Edits to a minibinder against a DUF2132 domain-containing protein

The target was a DUF2132 domain-containing protein from Enterobacterales.

Target sequence: MANHSSEDPLHGVTLEALLNMLVARFGWEQLAKRININCFKSDPSIKSSLKFLRRTPWARKEVEDLYIASLKDDHSAKPEMPTDNPWNSRQRKS

Starting minibinder sequence: SMSDKEIIEASVAELRDFMKFLIEEGNTEKMLKTDYKAYVRFVLRPYDLSEESQKELLRRLRKVFNESLKELRKVKAAQ

Co-folded model of the target and the binder:
Amino acid sequence: MANHSSEDPLHGVTLEALLNMLVARFGWEQLAKRININCFKSDPSIKSSLKFLRRTPWARKEVEDLYIASLKDDHSAKPEMPTDNPWNSRQRKS
Amino acid sequence: SMSDKEIIEASVAELRDFMKFLIEEGNTEKMLKTDYKAYVRFVLRPYDLSEESQKELLRRLRKVFNESLKELRKVKAAQ
Repeated sequence: MANHSSEDPLHGVTLEALLNMLVARFGWEQLAKRININCFKSDPSIKSSLKFLRRTPWARKEVEDLYIASLKDDHSAKPEMPTDNPWNSRQRKS
Repeated sequence: SMSDKEIIEASVAELRDFMKFLIEEGNTEKMLKTDYKAYVRFVLRPYDLSEESQKELLRRLRKVFNESLKELRKVKAAQ
């Protein structure tokens, strides 16, 4: 076991795959409403968004959190706007 | 976990790097403002920081943004 494999909801999920899922599920317009960043609003594309997210760890965290929240909503009716990030931009548990 | 002071310093440094990146990418002032506001919403979670620390964080982030607007204007004037 090399890392946090089966316990990590992001295990085996590339940023590209995660973003494609979110765009497929929500579309660019709803994604931009949930995470109001410019790359989801102005000429959005997977390629440009990946470039942005790889350079902006805080925004990547927002996107990853939305993905995790959407996994929980698969047991419910439909996705909700992400309303919680229980800690600031440094989500560490040492 | 990080102290309030450590969170503030890390957030200020992160915004500074982020604004530099946006300027290098040729973003407009409007685009900087949009993403600055998004960053502020990301770091302003009420249950993580004291009221005093939140006010200090906001003050420092606004200073970074204002400095970044000045830098953007210099870059555009040099082009």

All structures here were predicted, and the binding outcomes were computed from them rather than measured.

The first trial put glutamate in place of Ala10, a residue in the binder's first helix that had no consistent contact with the target. Predicted affinity stayed about level, so the starting design remained the parent sequence, the best design so far and the basis for the next edit. The binder shifted on the target, but Glu10 found no lasting partner either, which probably explains why the added charge mattered little.

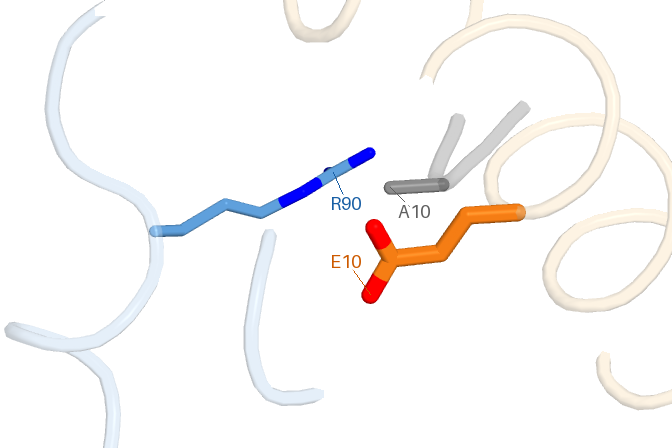
Glutamate in place of binder Ala10, shown with target Arg90, with the old side chain in gray, the new one in orange and the target residue in blue. Throughout, dashed lines are the polar contacts of just the one model drawn; the text goes by what most predictions agree on, which may be fewer bonds.

The second trial placed isoleucine where Ala38, in the binder's second helix, had rested against target Trp58. Predicted affinity decreased sharply, and the edit was dropped. The variant could not be placed on the target with confidence, so its contacts were unknown. Isoleucine branches right beside the backbone, and that rigid bulk may not have fitted where alanine's methyl group met the tryptophan.

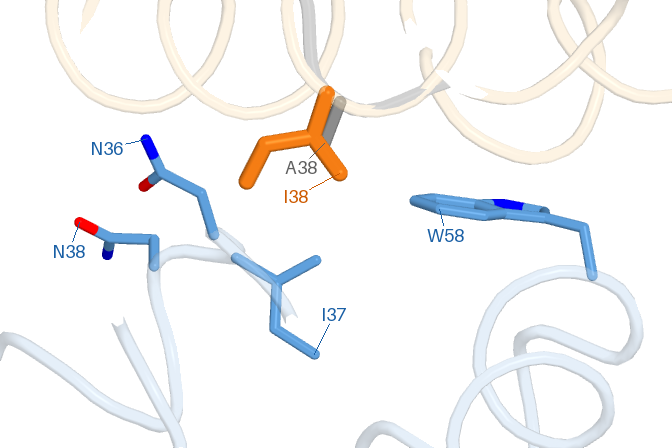
Isoleucine in place of binder Ala38, overlaid on the parent's pose, with target Asn36, Ile37, Asn38 and Trp58.

In the third trial, histidine took the place of Phe18, which reached from the binder's first helix to target Phe52, Thr56 and Trp58. The result was a large decrease in predicted affinity, and the parent sequence kept its phenylalanine. No reliable binding arrangement emerged. Histidine is also a flat ring, but it is smaller and more polar, and it was probably a poor match for this largely aromatic patch.

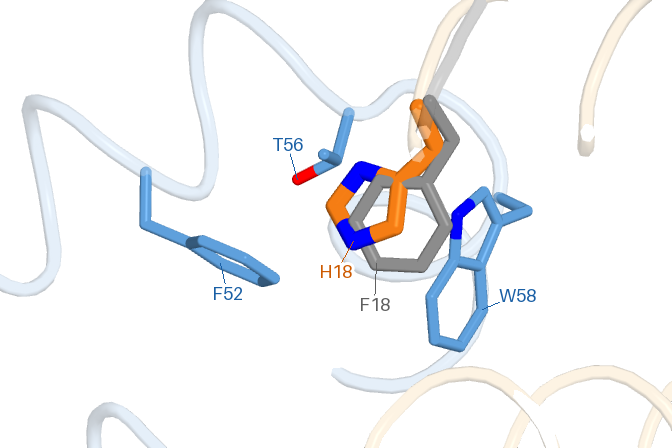
Histidine in place of binder Phe18, overlaid on the parent's pose, with target Phe52, Thr56 and Trp58.

The fourth trial tested tyrosine in place of Phe21, a first-helix residue that lay against target Phe52 and Arg55. Predicted affinity increased, and Tyr21 became part of the parent sequence. The new ring touched the same target residues, so the contacts did not explain the gain. One possibility is that a ring carrying a hydroxyl group was better suited to the polar surroundings of the arginine.

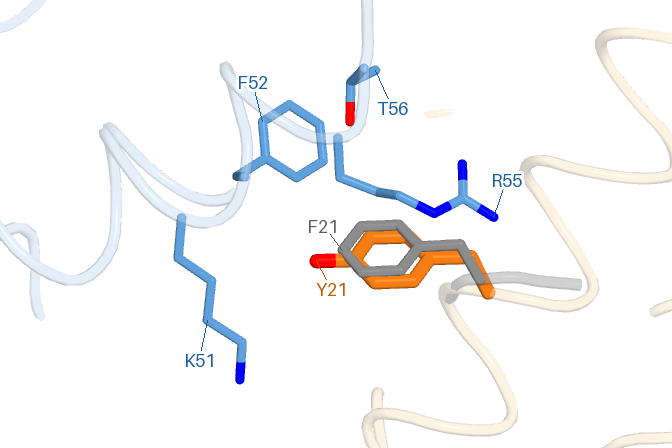
Tyrosine in place of binder Phe21, with target Lys51, Phe52, Arg55 and Thr56.

The fifth trial put aspartate in place of that Tyr21, exchanging the ring beside target Phe52 and Arg55 for a short acidic side chain. A steep decrease in predicted affinity followed, and tyrosine was retained. Asp21 made no sustained contact with the target, and the salt bridge from binder Glu25 to target Lys51 also disappeared. Aspartate may have been too short to pair with Arg55 while bringing an unwelcome charge near Phe52. An opposite charge nearby was no guarantee of a salt bridge.

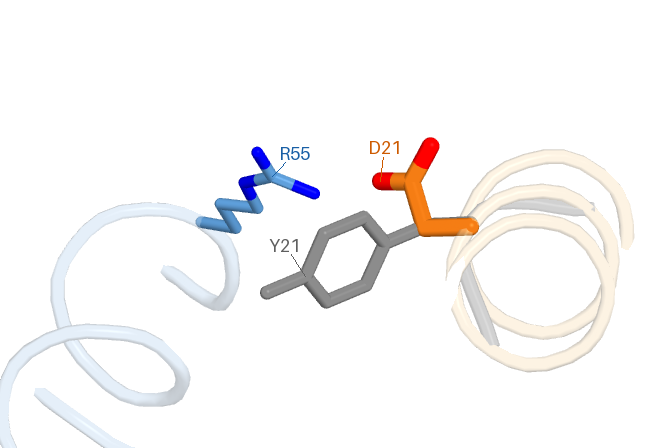
Aspartate in place of binder Tyr21, with the parent overlaid on the variant's pose and target Arg55 shown.

The sixth trial introduced phenylalanine in place of Pro46, a second-helix residue with no regular contact with the target. This edit increased predicted affinity and was carried forward, giving a parent sequence with both Tyr21 and Phe46. The new ring leaned on target Lys61, whose long hydrocarbon stem offers a surface for nonpolar groups. The gain may have come from that contact, from removing a proline that constrained the helix, or from both.

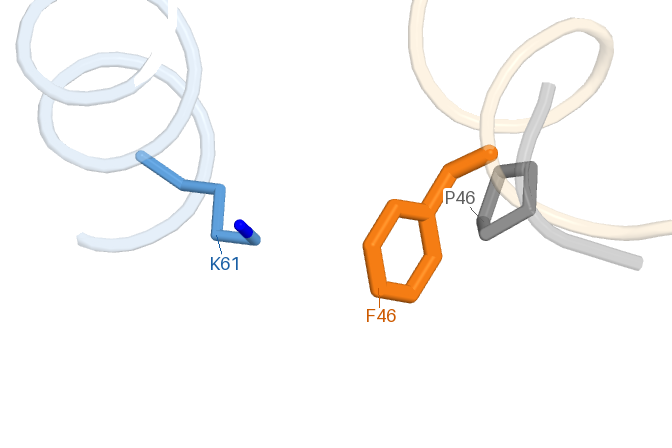
Phenylalanine in place of binder Pro46, with target Lys61.

For the seventh trial, asparagine stood in place of Glu24, which sat in the first helix without engaging the target. There was little change in predicted affinity, and the edit was not kept. Asn24 likewise had no persistent partner, suggesting that the negative charge at this position contributed little to the interface.

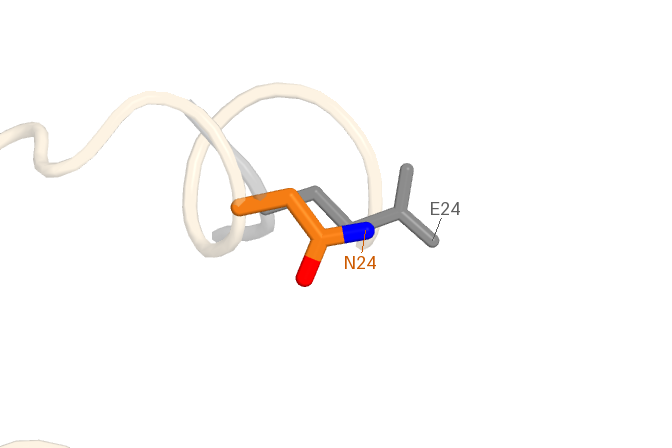
Asparagine in place of binder Glu24, with no target residue near enough to be shown.

The eighth trial put glutamate in place of Phe18, the binder ring that met target Phe52, Thr56 and Trp58. Predicted affinity decreased greatly, and the parent sequence was left as it was. The prediction gave no dependable placement for the binder. Burying a charge among nonpolar rings is costly, and together with the histidine result this suggested that the patch needed a large hydrophobic partner.

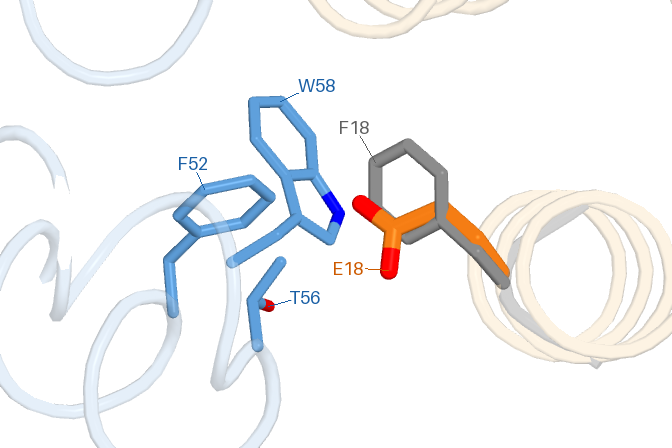
Glutamate in place of binder Phe18, overlaid on the parent's pose, with target Phe52, Thr56 and Trp58.

The ninth trial used glycine in place of binder Ala38, removing the methyl group that touched target Trp58. Predicted affinity decreased, though less than with isoleucine, and alanine stayed. Gly38 only grazed target Asn36 and Trp58, and binder Arg45 lost its salt bridge to target Glu62. Glycine probably left a small gap against the tryptophan, and its flexibility may also have loosened the second helix.

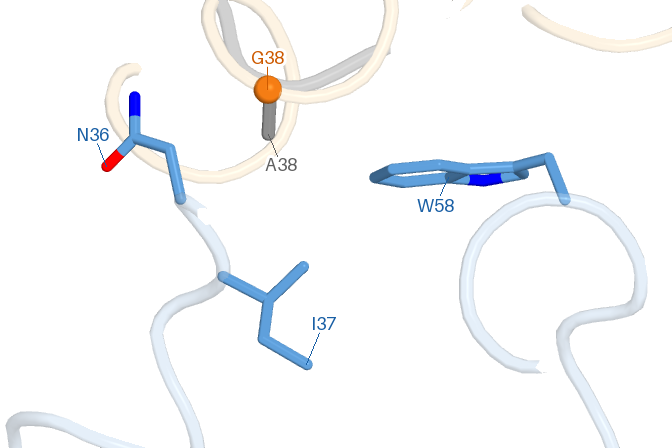
Glycine in place of binder Ala38, with target Asn36, Ile37 and Trp58.

The tenth trial reversed a charge in the first helix, with lysine in place of Glu25, which had formed a salt bridge with target Lys51. Predicted affinity was essentially unchanged, and the parent sequence kept glutamate. Lys25 sat close to the like charge of Lys51, while binder Arg45 gained a salt bridge to target Asp65. The new pairing may have offset the loss, or the original bridge may have been worth little, as is common for ion pairs exposed to water.

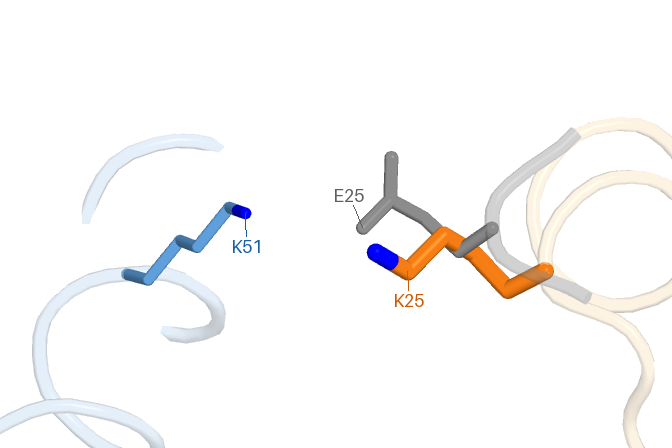
Lysine in place of binder Glu25, with target Lys51.

In the eleventh trial, glutamate went in place of binder Phe46, the ring lying along target Lys61. Predicted affinity held roughly steady, so Phe46 remained. Glu46 still lay against Lys61 and added a salt bridge to it, although it also came near the negative charge of target Asp65. An aromatic ring was apparently not essential here. Both residues reached the lysine and both avoided proline's backbone constraints, so either explanation for the earlier gain remained possible.

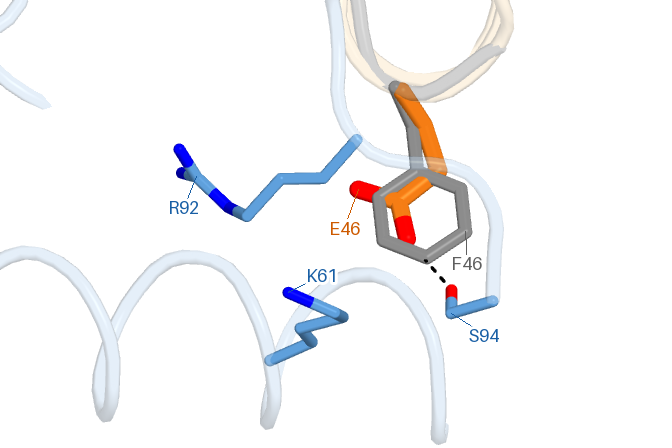
Glutamate in place of binder Phe46, with the parent overlaid on the variant's pose and target Lys61, Arg92 and Ser94 shown.

The twelfth trial put methionine in place of Phe42, a second-helix residue that pressed against target Trp58, Lys61 and Glu62. The decrease in predicted affinity was large, and the edit was discarded. The binder's position became too uncertain for contacts to be assigned. Since methionine is also hydrophobic, the site seemed to need more than a greasy side chain, most likely the broad, rigid face of a ring against Trp58.

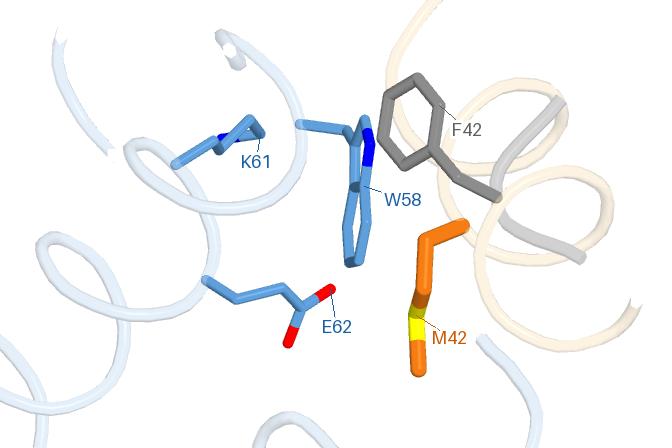
Methionine in place of binder Phe42, with target Trp58, Lys61 and Glu62.

The thirteenth trial tried threonine in place of binder Tyr21, which in the current parent sequence rested on target Arg55. Predicted affinity hardly moved, and tyrosine was kept. Thr21 made only glancing contact with Arg55, while binder Glu25 switched its salt bridge from target Lys51 to Arg55, perhaps making up for the missing ring. Position 21 could therefore hold a small neutral residue, at least with Phe46 present. This suggested that aspartate's earlier penalty owed more to its charge than to its size.

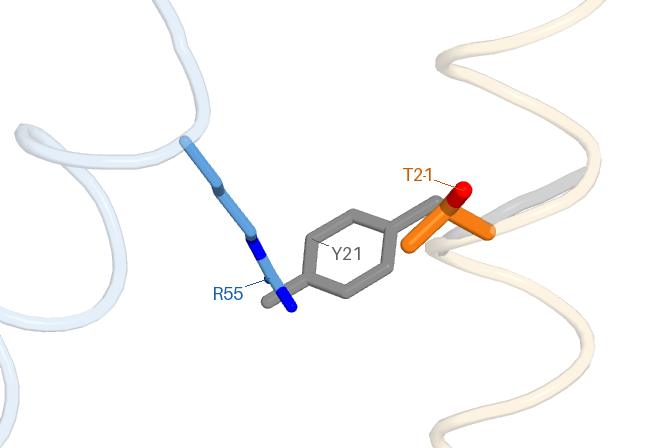
Threonine in place of binder Tyr21, with the parent overlaid on the variant's pose and target Arg55 shown.

The fourteenth trial placed arginine where Leu22, in the first helix, had lightly brushed target Phe52. Predicted affinity decreased by a wide margin, and leucine stayed. Arg22 lay against Phe52, but the binder shifted on the target. Binder Glu14 now met target Trp58, and binder Asp35 exchanged its packing and backbone hydrogen bond with target Asn38 for a different hydrogen bond to that residue. Leucine may have helped seat the binder's helices in a way that a long, charged side chain could not, despite its slight direct contact.

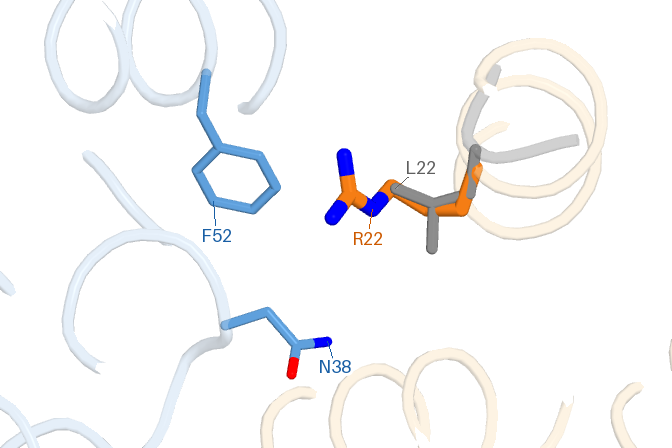
Arginine in place of binder Leu22, with target Asn38 and Phe52.

The fifteenth trial put lysine in place of Arg45, the second-helix residue that formed a salt bridge with target Glu62. The edit made no appreciable difference to predicted affinity and was not adopted. Lys45 formed the same bridge, so a long, positively charged side chain of either kind appeared sufficient.

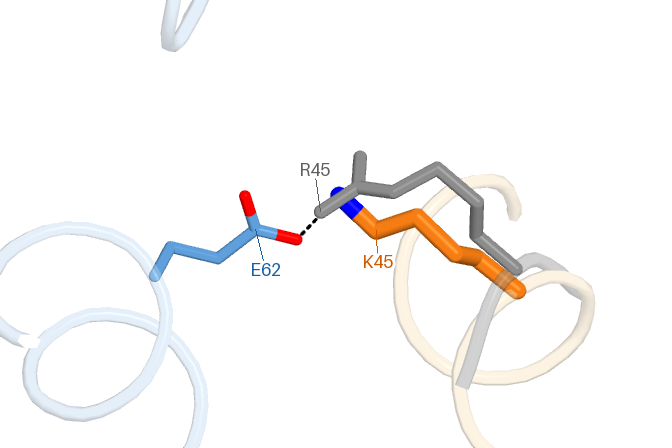
Lysine in place of binder Arg45, with target Glu62.

In the sixteenth trial, serine took the place of Thr34, which sat in the second helix against target Ile37 and Asn38. This lowered predicted affinity, and threonine was retained. Ser34 formed hydrogen bonds to target Asn38 and Lys41. Elsewhere, binder Glu14 gained a hydrogen bond to target Trp87 and a salt bridge to target Arg90, and binder Tyr47 met Trp87, while binder Phe46 lost touch with target Lys61. The added contacts apparently did not make up for the lost packing, some of which probably depended on threonine's methyl group.

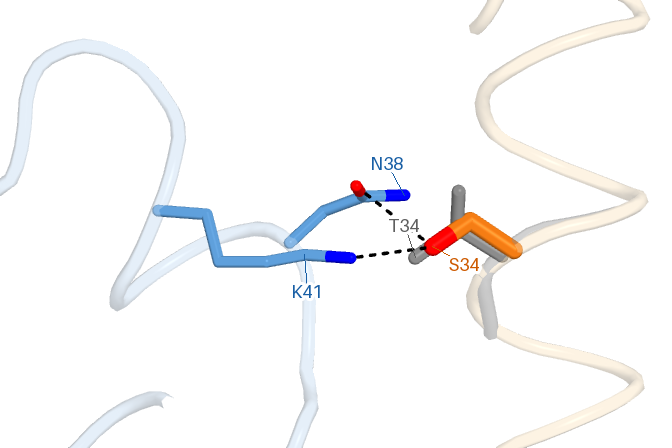
Serine in place of binder Thr34, with the parent overlaid on the variant's pose and target Asn38 and Lys41 shown.

The seventeenth trial tested glutamine in place of binder Ala38, the small neighbor of target Trp58. Predicted affinity came out about the same, and the parent sequence kept alanine. Gln38 lay against target Asn36, Ile37 and Trp58 and formed hydrogen bonds to the Asn36 backbone and to target Glu62. Binder Thr34 also gained contact with Asn36, and binder Asp35 with Ile37. Size alone therefore could not explain the isoleucine result, since glutamine fitted, probably because it is flexible and unbranched near the backbone. The cost of immobilizing it and stripping water from its amide may have cancelled the benefit of the new contacts.

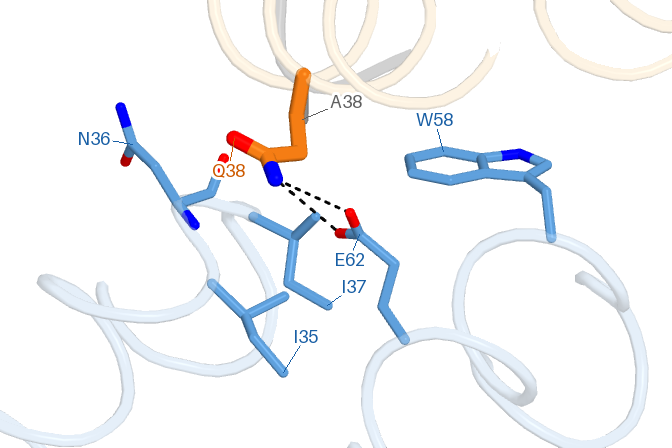
Glutamine in place of binder Ala38, with target Ile35, Asn36, Ile37, Trp58 and Glu62.

The best design overall carried tyrosine in place of Phe21 and phenylalanine in place of Pro46. Its interface was modelled with confidence, and it showed a large increase in predicted affinity over the starting design.

Final sequence: SMSDKEIIEASVAELRDFMKYLIEEGNTEKMLKTDYKAYVRFVLRFYDLSEESQKELLRRLRKVFNESLKELRKVKAAQ

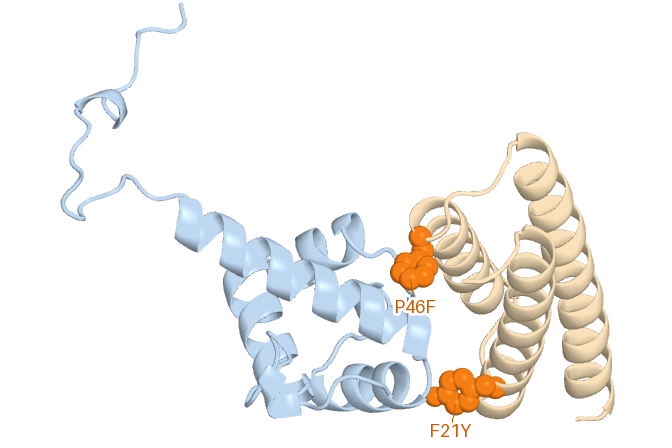
The whole final complex, with the target in pale blue, the binder in pale orange and the side chains that differ from the start as orange spheres.

The predictions favored a binder that covered the target's aromatic surface with Phe18, against Phe52, Thr56 and Trp58, and with Phe42, against Trp58, Lys61 and Glu62. Beside Trp58, binder position 38 did best with alanine or glutamine, and at position 34 threonine suited target Ile37 and Asn38 better than serine did. Binder Met31 and Asp35 also touched target Asn38, and binder Tyr39 touched Trp58, but their importance went untested.

Around this core, the predictions allowed more choice. Binder position 21 favored a neutral, hydroxyl-bearing residue near target Arg55, with tyrosine ahead of phenylalanine and threonine about level with tyrosine. Position 46 favored a side chain able to reach target Lys61, either phenylalanine or glutamate, over proline. Arginine or lysine at position 45 served target Glu62, and the edits at positions 10, 24 and 25 mattered little. The binder changes to avoid, as judged by predicted affinity, were polar or charged residues at 18, methionine at 42, isoleucine or glycine at 38, aspartate at 21, arginine at 22 and serine at 34.